Engineer: The target is a MoaD/ThiS family protein from Arcanobacterium: MNIKIRYFASAAAAAGITEDTYALAENSTIATLIDAITTKHASLPNGSDLVRILGFSSFLLDGRHASSETIIPAGSVSIDVLPPFAGG

The starting design is a 92-residue minibinder: SEEERLRNRGKDLVDWLRENYEGIKANPEAFEFEGTRSDAMIALDALAEALPDAAKQIKKFIKRVDKAKDLDDLLDVLAEALDFLEDFLANN

Computed backbone of the complex, before any changes:
Amino acid sequence: MNIKIRYFASAAAAAGITEDTYALAENSTIATLIDAITTKHASLPNGSDLVRILGFSSFLLDGRHASSETIIPAGSVSIDVLPPFAGG
Amino acid sequence: SEEERLRNRGKDLVDWLRENYEGIKANPEAFEFEGTRSDAMIALDALAEALPDAAKQIKKFIKRVDKAKDLDDLLDVLAEALDFLEDFLANN
């Protein structure tokens, strides 16, 4: 399944991009997605910052709040990553 | 529907902006001005994309955020922007 990610605020700065796409197995969770992001960014600039920011970010799955245990539905899926503002 | 999905995303972004605004207002000493203004600009850009019918008014708020001179100015602009956005969502 193909998952579109949109990074906002400090997450976009740490990722170095505002959008990306991940291919994951069916029945993957937000936690699985975070692991995939962590793996891709392990050798990229600011990857450890991105992983840290993901840990306190809100995730929106097609506009609805999701937790790390939320199973990502099959089909066209969009996930927004919304960290708190940098000072908080 | 796709249109309904975008509107729900807009609402969640407005709620997210409101929570950040209240957090800054409650403890402004914890926030660096220029970084906070940059975060606010990014949030408003995302809202303009999510709520195209409100995009022109949101872009006017973006210009005011860009011209804000300090955190108090920024909070004043954000308060007005949030009032508009919340009213927009309630009536659309």
């Amino acid at each position: 399944m193909n998952i579109k990610i949109r990074y906002f605020a400090s997450a976009a700065a740490a990722a170095g991009i505002t959008e990306d796409t991940y291919a994951l197995a069916e029945n993957s969770t937000i936690a699985t997605l975070i692991d995939a992001i962590t793996t891709k960014h392990a050798s990229l600039p600011n990857g450890s910052d991105l992983v840290r920011i993901l840990g306190f970010s809100s995730f929106l799955l097609d506009g609805r709040h999701a937790s790390s245990e939320t199973i990502i539905p099959a089909g066209s899926v969009s996930i927004d990553v919304l960290p708190p503002f940098a000072g908080g | 529907s796709e249109e309904e999905r975008l509107r729900n995303r807009g609402k969640d972004l407005v709620d997210w902006l409101r929570e950040n605004y209240e957090g800054i207002k409650a403890n402004p000493e914890a926030f660096e001005f220029e970084g906070t203004r940059s975060d606010a600009m990014i949030a408003l850009d995302a809202l303009a994309e999510a709520l195209p019918d409100a995009a022109k008014q949101i872009k006017k708020f973006i210009k005011r955020v860009d011209k804000a001179k300090d955190l108090d100015d920024l909070l004043d602009v954000l308060a007005e922007a949030l009032d508009f956005l919340e009213d927009f969502l309630a009536n659309n």

How does it sit?

Analyst: Every structure and binding effect here is computed, not measured. Two binder helices meet the target's strands and C-terminal tail. On helix 1, R9 pairs with target D80, D12 lies against L60, and L13 and W16 cover L82. Binder W16, L17, N20 and I24, with D39 and A43 from helix 2, surround target F85. Helix 2 also sets A46 against target F8 and E49 against R6.

Engineer: What does D39M do on helix 2?

Analyst: It ranks worse than the start. Binder D39 rests against target F85 and hydrogen-bonds to the A86 backbone. Methionine cannot offer an equivalent bond, which may be why the variant has no reliable placement.

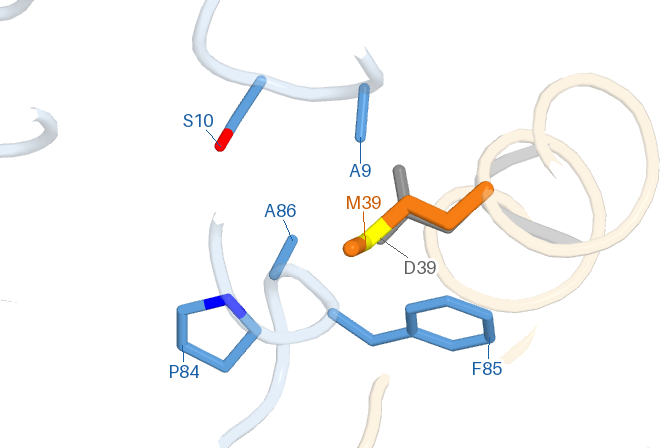
D39M laid onto the earlier pose near target F85 and A86, with the old side chain gray, the new one orange and target residues blue. These views use one predicted model apiece and draw its polar contacts as dashes; the discussion ignores those that don't recur across predictions.

Engineer: And W16L, on helix 1?

Analyst: Predicted binding is weaker. The tryptophan spans target L82, P83 and F85 and bonds to the P83 backbone. Leucine loses both the broad ring and the hydrogen-bond donor, and its pose is uncertain.

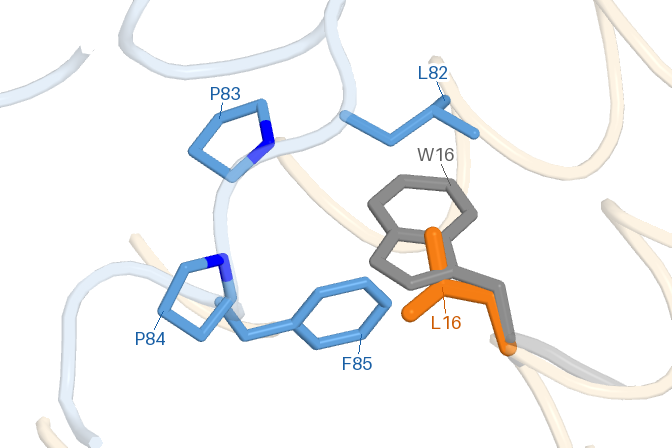
W16L overlaid on the earlier pose beside target L82, P83 and F85.

Engineer: How does R9V fare?

Analyst: It scores below the start. Binder R9 sits close to the like-charged target R6, but forms a salt bridge with D80. Valine removes both interactions and leaves the docking unsettled, suggesting the bridge outweighs any repulsion.

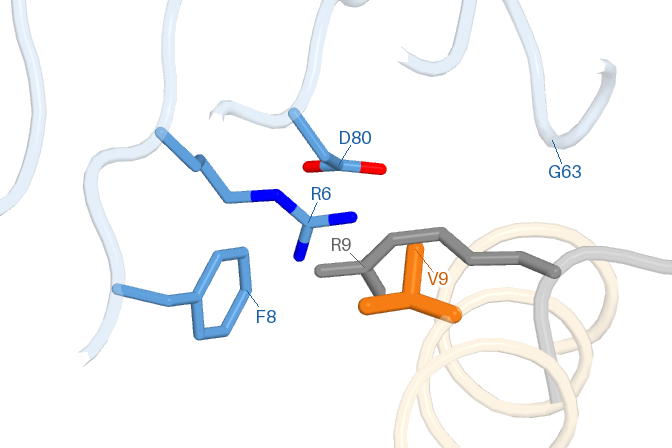
R9V with target R6 and D80.

Engineer: What about R5N+A40I?

Analyst: The pair ranks about level with the start, which remains the running best. Binder position 5 only grazes target D62 with either side chain. I40 makes fuller contact with target F85 than alanine does, without a net gain for the pair.

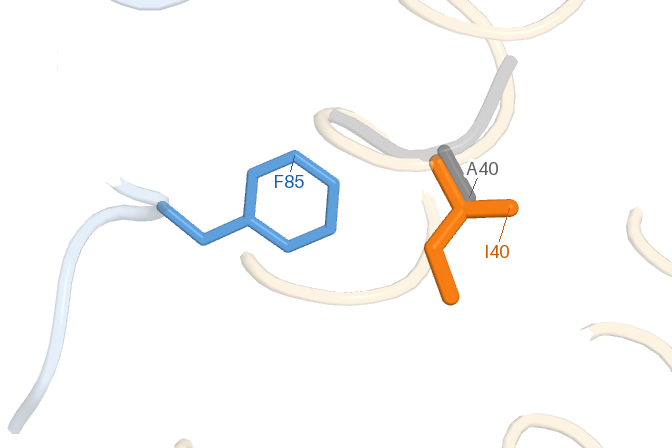
A40I next to target F85.

Engineer: What happens with T36Q?

Analyst: It is predicted to weaken binding. Binder T36 just brushes target F85, and the variant cannot be placed with confidence. A longer side chain might crowd the tail, but so faint a contact explains little.

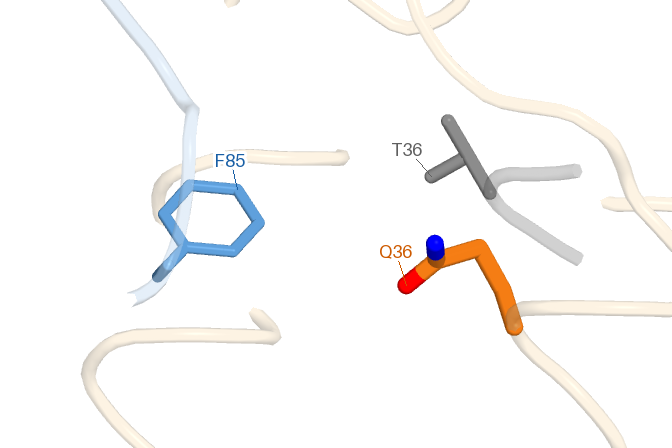
T36Q near target F85.

Engineer: Back at position 16, how does W16Y do?

Analyst: It ranks far better and becomes the running best. Tyrosine keeps the contacts with target L82 and F85 and the bond to the P83 backbone, while also reaching F8. Its slimmer ring, tipped with a hydroxyl, plausibly fits this hydrophobic patch better while still supplying a donor. Elsewhere, binder A46 meets target R6 and E49 approaches the like-charged E19, while I24 leaves target F85 and I42 leaves A9.

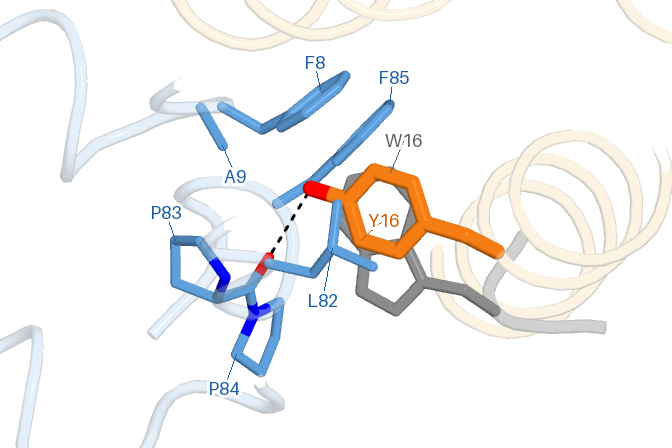
W16Y among target F8, L82, P83 and F85.

Engineer: Building on that, what does Y16F+A43R give?

Analyst: Predicted affinity is far lower, and no dependable pose emerges. Phenylalanine lacks the hydroxyl for bonding to target P83. Arginine puts a large charged group where binder A43 lightly contacts target F8 and F85. Either could be responsible.

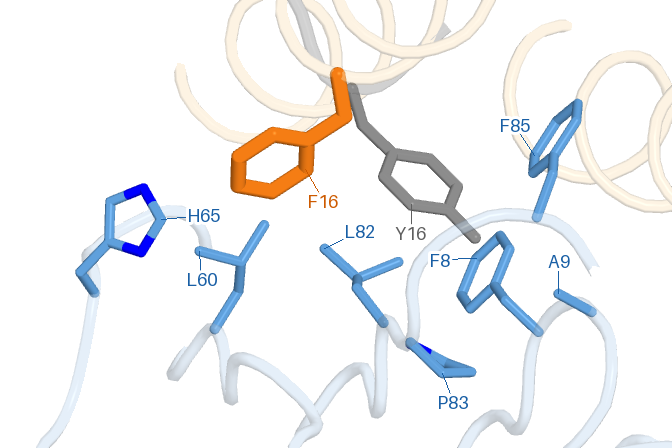
Y16F superposed on the earlier pose with target F8, L82, P83 and F85.

Engineer: And R9L+L17F, both on helix 1?

Analyst: This variant scores below the running best. L9 contacts target G63 but gives up the salt bridge to D80. F17, though larger than leucine, only skims target F85. Both losses could contribute.

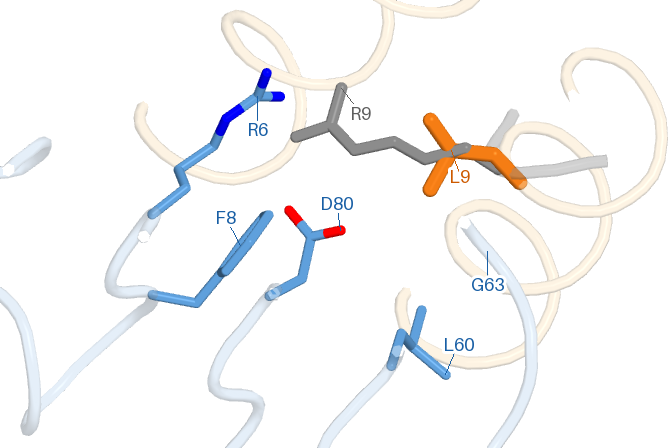
R9L with target R6, G63 and D80.

Engineer: How does Y16F+F31M compare?

Analyst: It ranks far worse, with an unresolved binding position. The donor for target P83 is gone again, and methionine replaces the binder ring lying against target F85 and G87. The shared Y16F points toward the hydroxyl, although that mutation never appears alone.

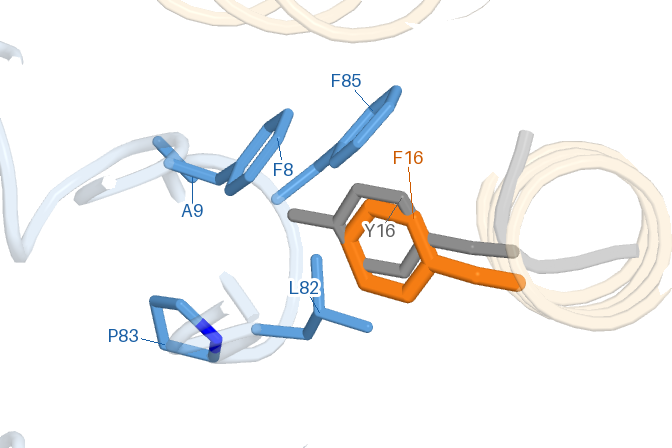
Y16F beside target F8, L82, P83 and F85.

Engineer: What about Y16K+F31Y?

Analyst: Predicted binding is much weaker, and the placement is unreliable. Lysine can donate hydrogen bonds, but brings a charge and no ring to target F8, L82 and F85. F31Y adds a hydroxyl where the binder meets target F85 and G87, and its share cannot be separated.

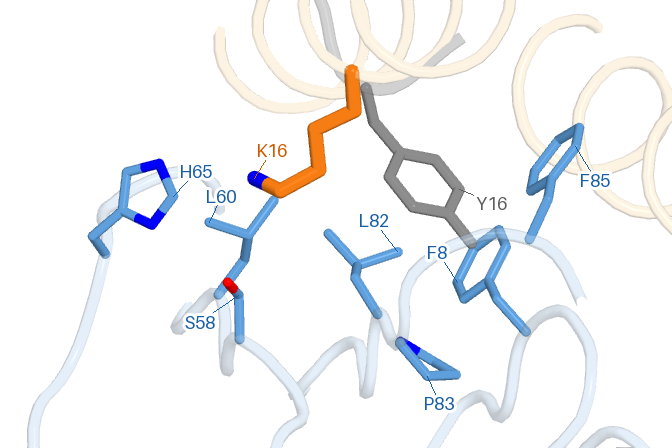
Y16K laid onto the earlier pose near target F8, L82, P83 and F85.

Engineer: And R9Q+Y16W?

Analyst: It scores far below the running best and yields no trustworthy pose. Neutral glutamine cannot keep the salt bridge with target D80, and tryptophan reverses the earlier gain at binder position 16. Both probably cost something.

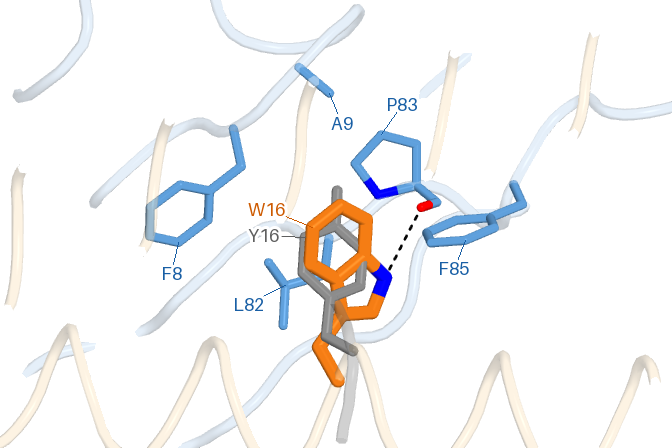
Y16W with target F8, L82, P83 and F85.

Engineer: What does T36A do by itself?

Analyst: It ranks worse. Alanine, like threonine, only brushes target F85, and also skims A86. Around it, binder F31 shifts from target G87 to G88, E32 gains a backbone-to-backbone bond with A86, A40 settles against F85, and R9 loses some close contact with D80. These mixed changes don't clearly explain the drop.

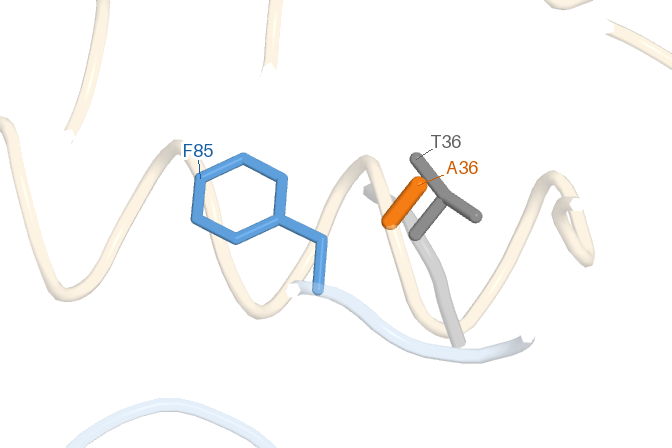
T36A beside target F85.

Engineer: How does R5N+F31D fare?

Analyst: Predicted binding is stronger, making this the running best, with Y16 retained. N5 has less contact with target D62 than arginine did. D31 gives up phenylalanine's hold on target F85 and G87 and finds no lasting partner, while binder I24 now lies against F85, G87 and G88. Removing the ring may let the tail settle onto I24, but neither mutation is isolated.

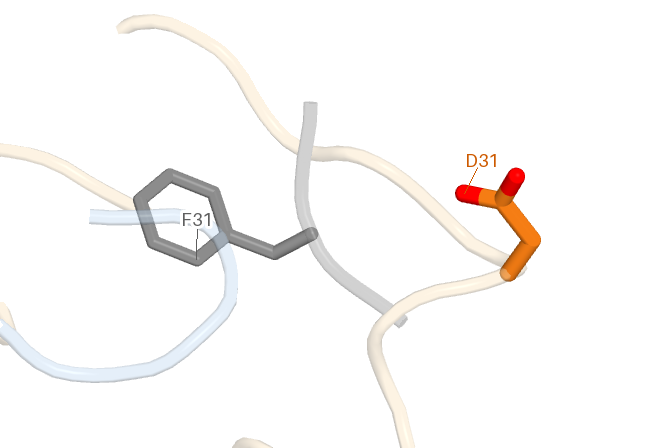
F31D, with the old binder laid onto the new pose and no target residue close enough to be drawn.

Engineer: From there, what about Y16W+E32V?

Analyst: The pair ranks far worse. W16 keeps the same partners as tyrosine, including the bond to target P83. V32 retains target G87 but loses glutamate's contact with A86. Binder I24 also lets go of G87 and G88, and T36 loses a bond it makes to the A86 backbone in the running best. A looser tail is a plausible cause, and either mutation could produce it.

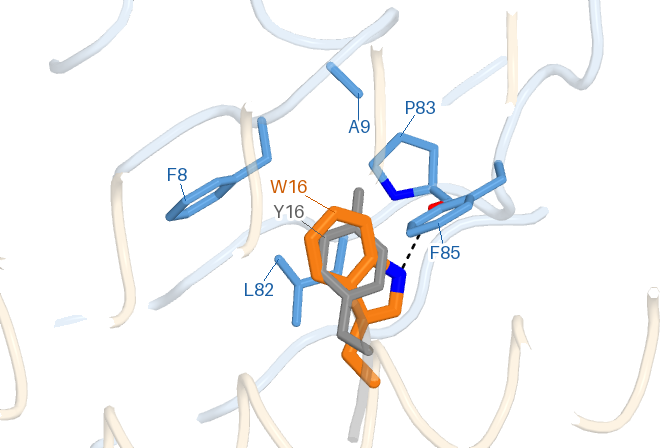
Y16W among target F8, L82, P83 and F85.

Engineer: And N5R+A40L?

Analyst: Predicted affinity is lower. Despite the complementary charge, R5 makes no stable contact with target D62, which asparagine grazes. L40 presses on target F85 more than alanine does, while binder I24 loses G88. As with A40I, extra bulk here comes with no overall benefit.

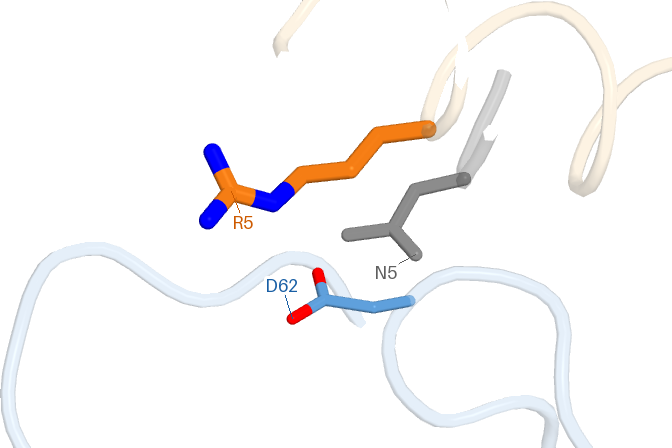
N5R near target D62.

Engineer: What happens with L17V+D39L?

Analyst: It is predicted to weaken binding greatly, and the pose is uncertain. Valine shortens a binder side chain that supports target F85. Leucine replaces an aspartate that contacts target A9 and F85 and bonds to the A86 backbone. That echoes D39M, though L17V may contribute too.

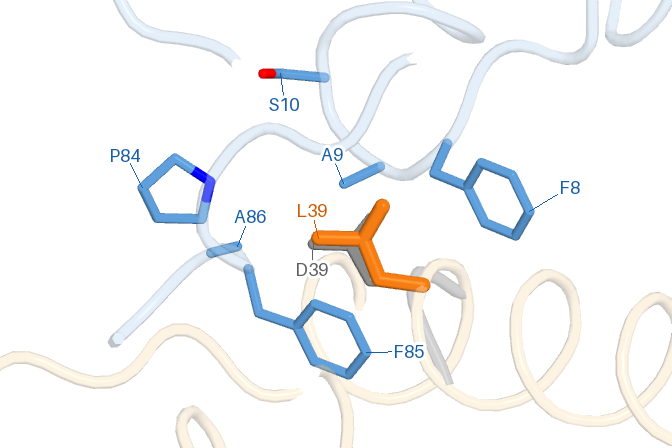
D39L overlaid on the earlier pose with target A9, F85 and A86.

Engineer: How does D12G+T36A do?

Analyst: It scores far above the running best and takes its place. Binder D12 lies against target L60, whereas glycine only lightly meets L60, G63 and H65. Binder N8 now reaches target G63 and R64, and L13 reaches L60. Removing a charged side chain beside a leucine plausibly lets helix 1 sit closer.

There are losses too. A36 gives up threonine's bond to the target A86 backbone and just skims F85 and A86. Binder Y16 loses target F8, I24 loses G87, and D39 loses A9. T36A alone ranks worse on an earlier background, so D12G is the likelier driver, but that remains an inference.

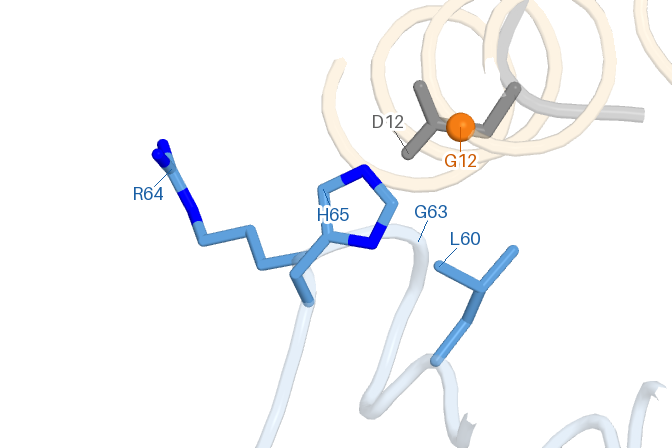
D12G with target L60, G63, R64 and H65.

Engineer: Which design is best overall?

Analyst: That one, carrying R5N+D12G+W16Y+F31D+T36A. It ranks far better than the start and has a confidently predicted interface. Its sequence is: SEEENLRNRGKGLVDYLRENYEGIKANPEADEFEGARSDAMIALDALAEALPDAAKQIKKFIKRVDKAKDLDDLLDVLAEALDFLEDFLANN

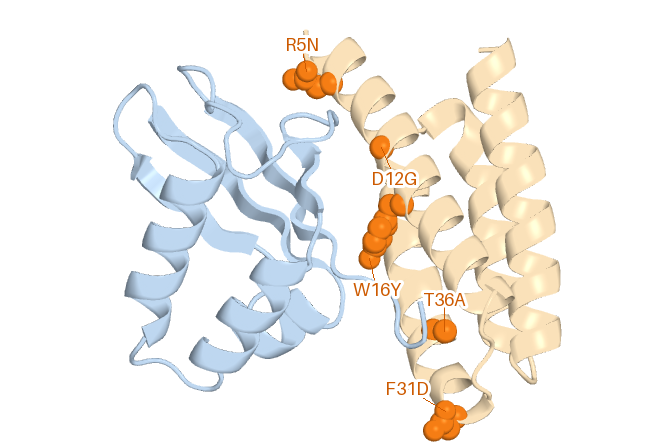
The final complex, with the target pale blue, the binder pale orange and side chains that differ from the start as orange spheres.

Engineer: So what does this target want from a binder?

Analyst: The predictions favor enclosing target F85 with binder Y16, L17, I24, A40 and A43, while hydrogen-bonding to the tail's backbone: Y16 to P83, N20 to F85 and D39 to A86. Position 16 does best with tyrosine, which combines a ring and a donor, and position 39 with its polar aspartate. Binder L13, I42 and A46 cover the hydrophobic patch formed by target F8, A9, L60 and L82, and R9 supplies the positive charge for target D80.

Along the target's D62 to H65 loop, the favored design has glycine at position 12 and polar neighbors: N5 and N8 lie against the loop, E4 forms a salt bridge with R64, and D15 bonds to H65. Both G12 and the ring-free D31 arrive in paired mutations, so their individual value is less certain.

The predictions argue against removing the charge at binder position 9, making position 39 hydrophobic, replacing Y16, or putting glutamine at 36. Variants with larger side chains around target F85, at binder positions 17, 40 or 43, show no gain.